Minibinder mutations against 5-dehydro-4-deoxy-D-glucuronate isomerase

The target was a bacterial 5-dehydro-4-deoxy-D-glucuronate isomerase.

Target sequence: MSPADVAPVTLGDNLTSNRRTINKYFVPDVLETCQLSMGLTELAPGNLWNTMPCHTHERRMEVYLYFNMEEDSCVFHMMGQPQETRHIVMRNEQAVISPSWSIHSGVGTKAYTFIWGMVGENQVFDDMDHVAVQDLR

Starting binder: GFSEEELIEEFKEAMQQIVEAFEKPLKSEGSEESIEEAYQEVVRIFKGLLKRLGIDFKLDFYRFN

In silico complex, binder last:
Amino acid sequence: MSPADVAPVTLGDNLTSNRRTINKYFVPDVLETCQLSMGLTELAPGNLWNTMPCHTHERRMEVYLYFNMEEDSCVFHMMGQPQETRHIVMRNEQAVISPSWSIHSGVGTKAYTFIWGMVGENQVFDDMDHVAVQDLR
Amino acid sequence: GFSEEELIEEFKEAMQQIVEAFEKPLKSEGSEESIEEAYQEVVRIFKGLLKRLGIDFKLDFYRFN
């Protein structure tokens, strides 16, 4: 039972430095209240941001594996509470787990590729529903 | 390093294991304990994937408040 492939989608724009191609792999729903998904995202050359502007639709735990990075490059993996953000410096072939209450975003010093997995509730009830860029602290 | 195809295939296998592990713990609808157990199971499976691939795990930064 393998995840089903979905056609690649290119989102973002060079002018906002977030142009990227998303390859989503659809897995069967396990529970009505919890979704599982995974994918691979490739940033276009000259583009640095994934998941910016920051959008929060549901509480989701996320796992990231960064790769296809040059030796002298890194990704600043943004996480933490929206009003108390933090970052972890990621290098080629390193992984991180972002907790469900955390924002998730990343900015590289150069374009990169990452594999991601998401597990979380379909229904959002708490204070993590909306995170506008101007509200990040 | 690993080829893109190798990583995708291994990640698909891990996601399948997560799907199978979730069939029972979340049947206790809305329980915070069952949700925490599900997240911990995802962490366990993902760490197993990384270990099998020999990939450095930068930080175990999982926190569930």

All structures and outcomes described here were predicted by computation, and none was measured in an experiment.

Trial 1. The mutation was I55V, and the predicted hold on the target was tighter than that of the starting binder, which served as the reference. In this binder loop, isoleucine had rested against target L65, while the shorter valine touched both L65 and Q94. Binder V43 lost its contact with target I97. A smaller side chain that was still hydrophobic may have fitted the site better. This design became the reference.

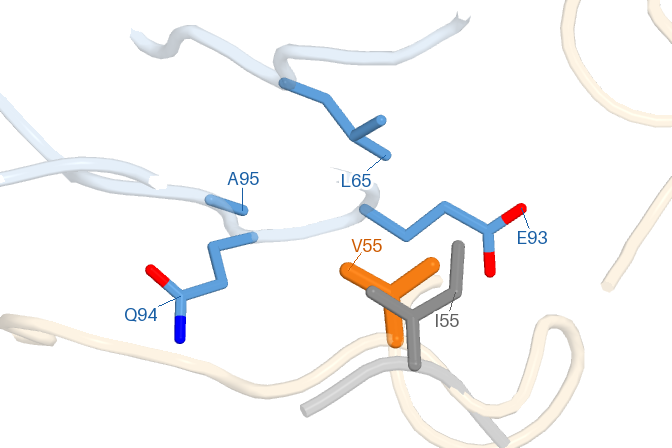
I55V beside target L65, E93, Q94 and A95, with the old side chain in gray, the new one in orange and target residues in blue. Only one of the repeated predictions is pictured each time, with dashes for its possible hydrogen bonds; the description keeps to bonds found in a majority of the models.

Trial 2. For L53G, the predicted binding outlook was negative. L53, in the binder's second helix, had only grazed target L65, and glycine made no lasting contact. Other contacts rearranged, with binder M15 trading target M38 for V63 and binder F2 leaving target E93. Glycine has no side chain and tends to destabilize helices, so the cost may have arisen within the binder. The mutation was dropped.

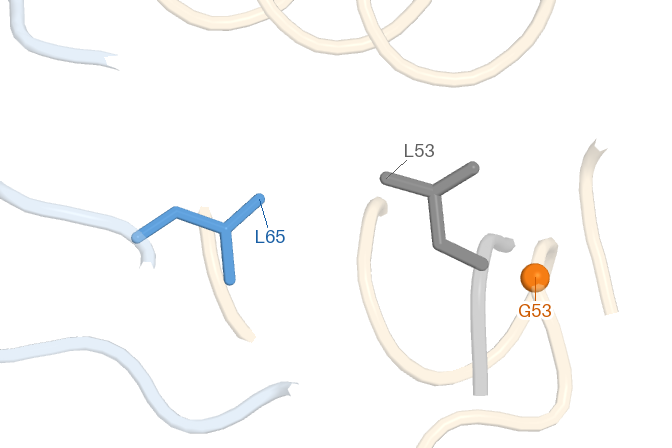
L53G beside target L65.

Trial 3. The binder carrying I8L+F11W roughly matched the reference in predicted binding. In the first helix, L8 kept isoleucine's contact with target Y25 but lost L40. W11 lay against target M38, V63, I115 and W116, as phenylalanine had, and added contact with L65 and a hydrogen bond to the W116 backbone. The site evidently had room for a larger ring, although a gain at one position could have masked a loss at the other. Neither mutation was kept.

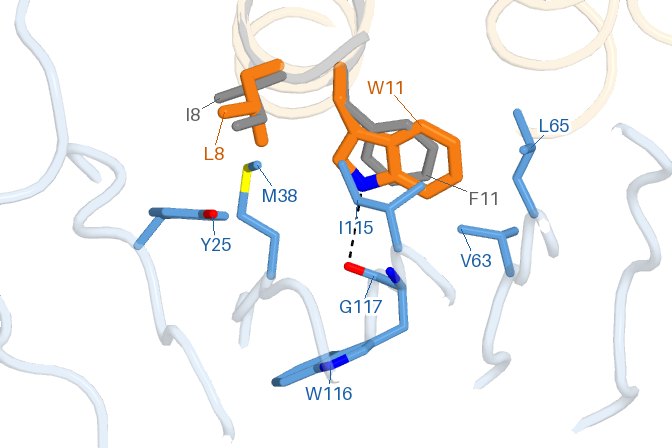
I8L+F11W among target Y25, M38, V63, L65, I115, W116 and G117.

Trial 4. The mutation was V55D, and the modelled hold on the target was far looser. The loop valine had sat against target L65 and Q94, whereas the aspartate variant could not be placed reliably on the target. The likely problem was the cost of stripping water from a charged group next to a leucine. The reference kept V55.

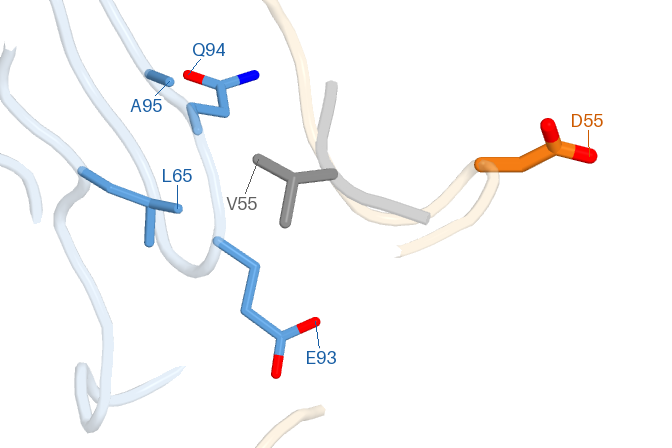
V55D overlaid on the earlier design's pose, with target L65, E93, Q94 and A95.

Trial 5. L53F had an unfavorable computed binding outlook. The leucine in the second helix had made only marginal contact with target L65, and the variant's position was too uncertain to assign new contacts. Since both glycine and phenylalanine fared worse, leucine's intermediate size may have suited the local packing. L53 stayed.

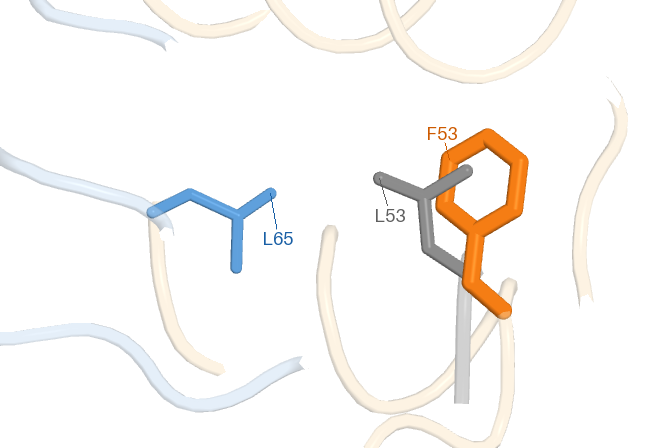
L53F next to target L65.

Trial 6. With F22W+Y39F, the binder was expected to bind about as well as the reference. W22 in the first helix retained phenylalanine's contacts with target C34 and V119. F39 in the second stayed on target M61 but, lacking the hydroxyl, lost tyrosine's hydrogen bond to the R59 backbone. Binder K58 gained contact with target I88 and a hydrogen bond to the V89 backbone. Preserving the aromatic packing may have been sufficient. The pair was not carried forward.

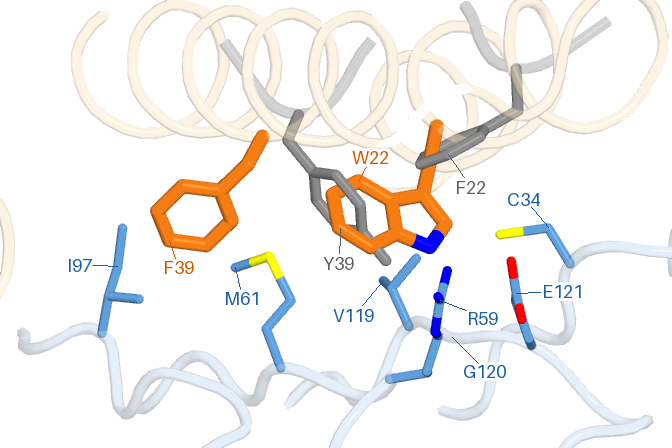
F22W+Y39F with target C34, R59, M61, I97, V119, G120 and E121.

Trial 7. The mutation was D56F, and the predicted hold was neither appreciably tighter nor looser. This loop position kept its backbone hydrogen bond to the backbone of target A95, and the new ring leaned on Q94. Binder V43, L50 and K58 also gained contacts, to no evident benefit. Position 56 may have contributed mainly through its main chain in this pose. The reference was unchanged.

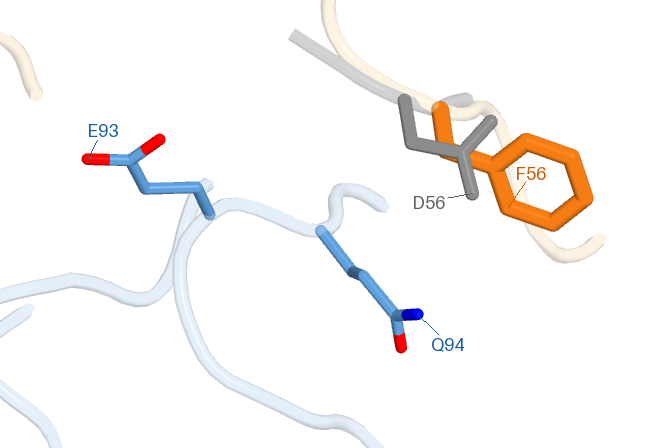
D56F beside target E93 and Q94.

Trial 8. For F11E, the predicted binding outlook was strongly negative. F11 had projected from the first helix onto target M38, V63, I115 and W116, and with glutamate no dependable arrangement of the complex emerged. Given that tryptophan had been accommodated in trial 3, this hydrophobic patch probably required a large nonpolar group and offered little to compensate for a buried charge. F11 was retained.

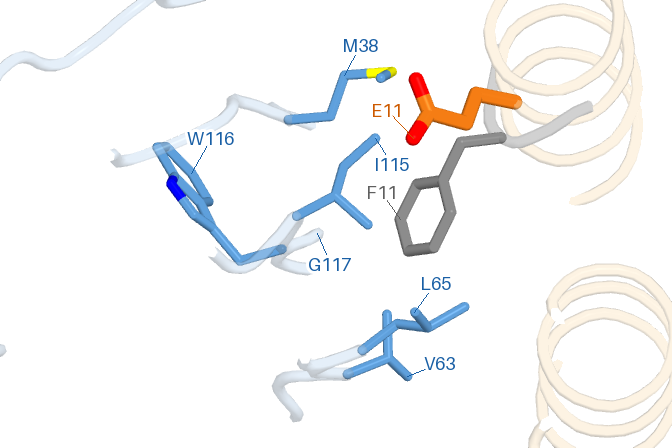
F11E overlaid on the earlier design's pose, with target M38, V63, L65, I115, W116 and G117.

Trial 9. The binder carrying E4R far outperformed the reference in predicted binding. Glutamate, near the start of the first helix, had touched target L40. Arginine preserved that contact and formed a salt bridge with target E42, so charge complementarity was the likely source of the gain. The binder also shifted, bringing its L50 against target V63 and I97 and its K58 against target I88. Binder I8 left target L40, and binder M15 and V19 left target L36. This design, with E4R+I55V, became the reference.

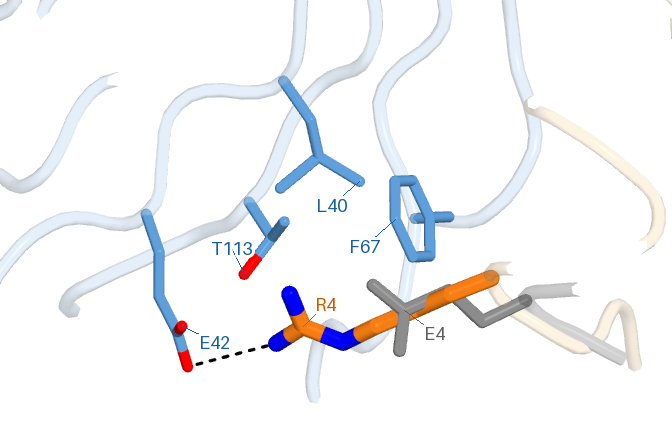
E4R with target L40, E42, F67 and T113.

Trial 10. The mutation was E23D, and the computed hold on the target was looser. Glutamate in the first helix had brushed target V30 and L31, while aspartate brushed only L31. Among other changes, binder K58 lost a backbone hydrogen bond with target I97, and binder M15 exchanged target G117 for L36. With the charge unchanged, aspartate's shorter reach or weaker preference for helices may have been responsible. The mutation was dropped.

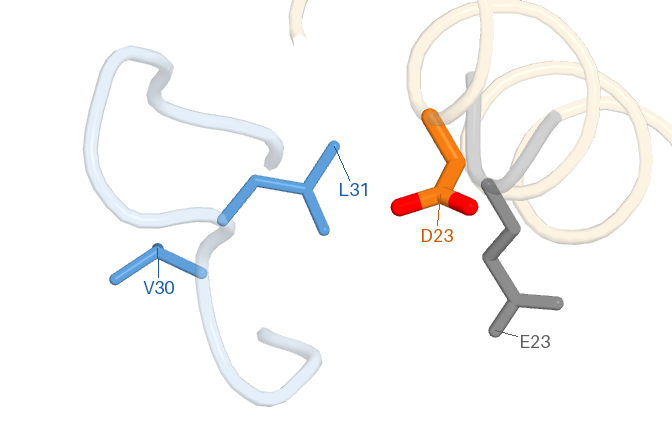
E23D near target V30 and L31.

Trial 11. Y39R had a roughly neutral predicted binding outlook. Arginine in the second helix lay against target M61, as tyrosine had, and made a salt bridge with target E121. It also came close to the positively charged target R59, so attraction and repulsion may have cancelled. The reference kept Y39.

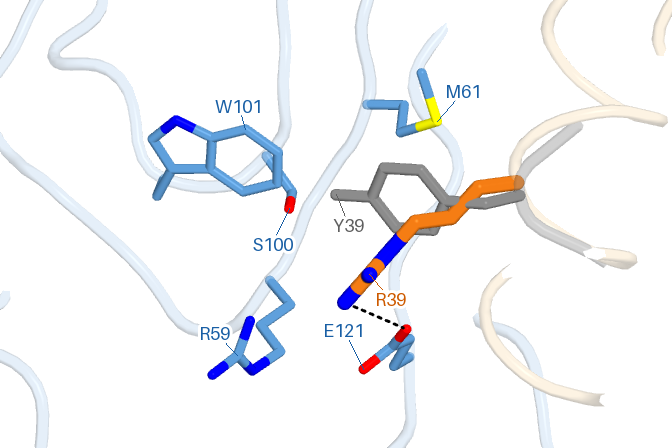
Y39R among target R59, M61, S100, W101 and E121.

Trial 12. With I35L, the binder was about level with the reference in modelled binding. Neither side chain at this second-helix position held a consistent contact with the target, although binder L26 gained one with target L31. Exchanging similar hydrophobic residues probably left the interface much as it was. The mutation was not adopted.

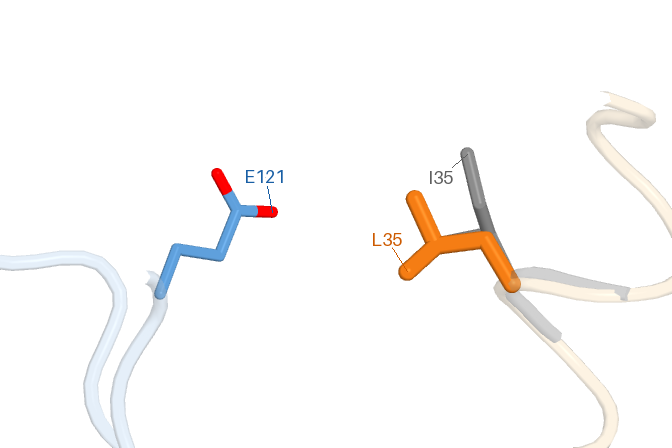
I35L with target E121.

Trial 13. The mutation was K12A, and the predicted hold was much looser. Lysine in the first helix had lain against target M38, whereas alanine scarcely reached M38 or M1. Binder F2 and I8 gained contacts, but binder L50 came away from target V63 and I97, and binder K58 lost its backbone hydrogen bond with target I97. Lysine's long hydrocarbon stem may have helped seat the whole binder. K12 stayed.

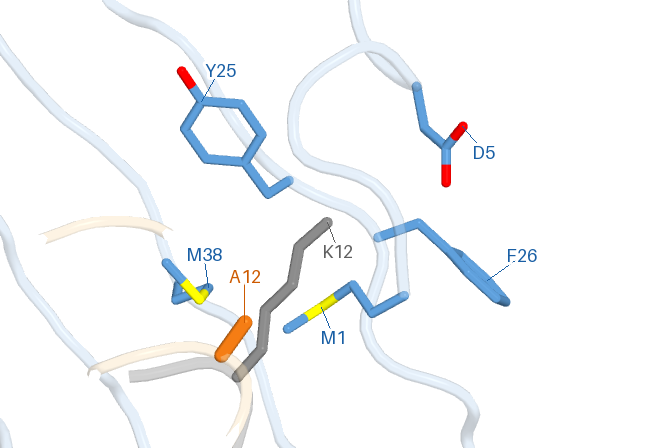
K12A with target M1, D5, Y25, F26 and M38.

Trial 14. For D56E+F61Y, the computed binding outlook was negative. Both loop residues gained contacts: E56 kept the backbone bond to target A95 while touching and hydrogen bonding to Q94, and Y61 settled on target M79 and R86, where phenylalanine had only skimmed M79. However, binder F46 and L50 lost target I97, and L50 also lost target V63. The loss of hydrophobic packing may have outweighed the gains, though neither mutation could be blamed alone. Both were dropped.

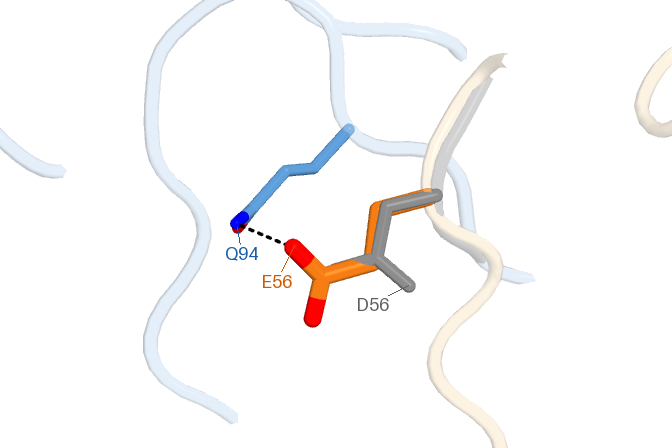
D56E beside target Q94.

Trial 15. The binder carrying V19S was predicted to bind about as well as the reference. Valine in the first helix had contacted target V30 and L31, while serine instead formed a hydrogen bond to the backbone of target D29. Binder F22 also lost target L31. The polar interaction may have made up for the lost packing. The reference was unchanged.

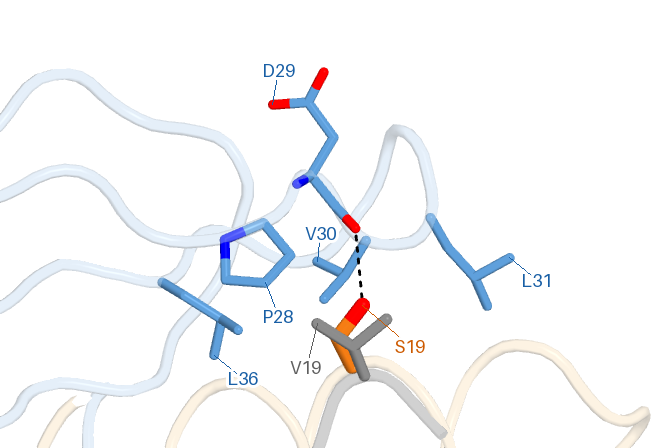
V19S near target P28, D29, V30, L31 and L36.

Trial 16. The mutations were V19Y+V42S, and the modelled hold on the target was tighter. Where V19 had touched the target's loop residues V30 and L31, tyrosine lay along the strand at C34, Q35 and L36. In the second helix, S42 kept valine's contact with target M61 but lost V119. The pose shifted, with binder F2, I8 and K12 gaining target F67, L40 and Y25, respectively, while binder F11, M15 and I18 gave up some packing. Tyrosine's broad ring may have suited the strand, but neither mutation was tried alone. Both entered the reference.

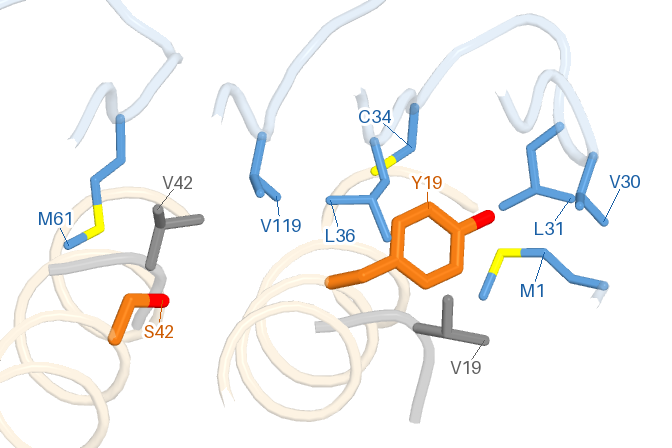
V19Y+V42S with target M1, V30, L31, C34, L36, M61 and V119.

Trial 17. G30V+D56R had a strongly negative predicted binding outlook. Both positions lay in binder loops. G30 had just reached target R59, and valine made no stable contact. D56 had formed backbone hydrogen bonds with target E93 and A95 and had both touched and hydrogen bonded to Q94, but arginine retained only the A95 bond. Those losses could have explained the decline, as could strain from replacing a flexible glycine, and the trial did not separate the two. Neither mutation was kept.

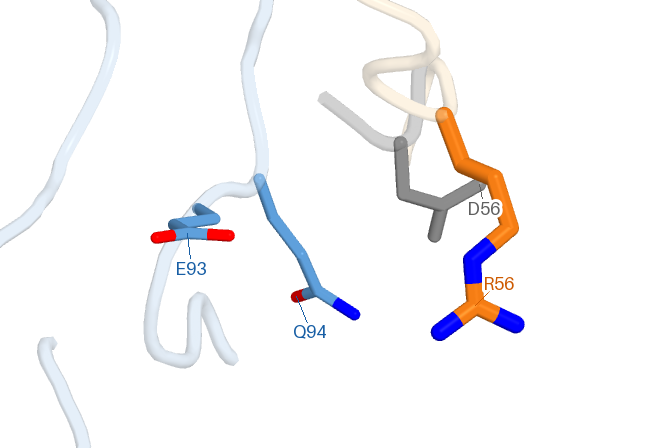
D56R beside target E93 and Q94.

The best design overall came from trial 16 and carried E4R+V19Y+V42S+I55V. It was predicted to bind far better than the starting binder, and its interface was modelled with confidence.

Final binder: GFSREELIEEFKEAMQQIYEAFEKPLKSEGSEESIEEAYQESVRIFKGLLKRLGVDFKLDFYRFN

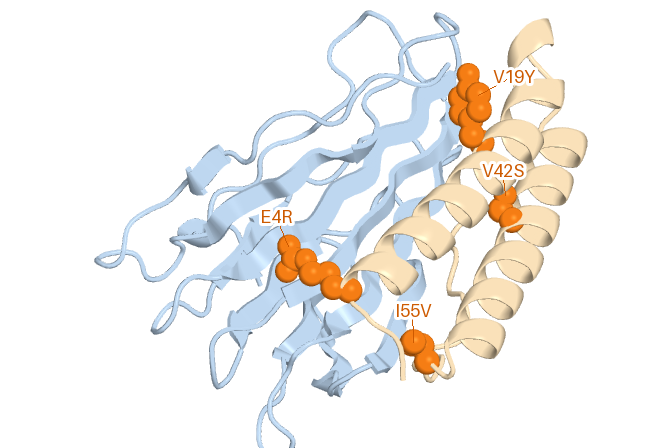
The final complex, with the target in pale blue, the binder in pale orange and side chains that differ from the start as orange spheres.

The predictions favored a hydrophobic binder face spread across the target's strands. A large aromatic at binder position 11 covered target M38, V63, I115 and W116, supported by binder L7, I8, M15 and the long side chain of K12. Binder F22 and F46 extended that face toward target V119 and I97, while the loop containing binder D56 and K58 made backbone hydrogen bonds around target A95. The favored changes were a positive side chain at position 4 facing target E42, a small hydrophobic one at 55 against target L65, and tyrosine at 19 together with serine at 42. Binder positions 22, 35 and 39 tolerated the substitutions tried.

The predictions disfavored acidic residues at binder positions 11 and 55, shortening K12 or E23, and replacing L53 with glycine or phenylalanine. Both pairs that put a longer charged residue at 56 also fared worse, although their partner mutations may have contributed. Added contacts were not enough in themselves, particularly when they came with a nearby like charge or with the second helix losing its packing on target V63 and I97.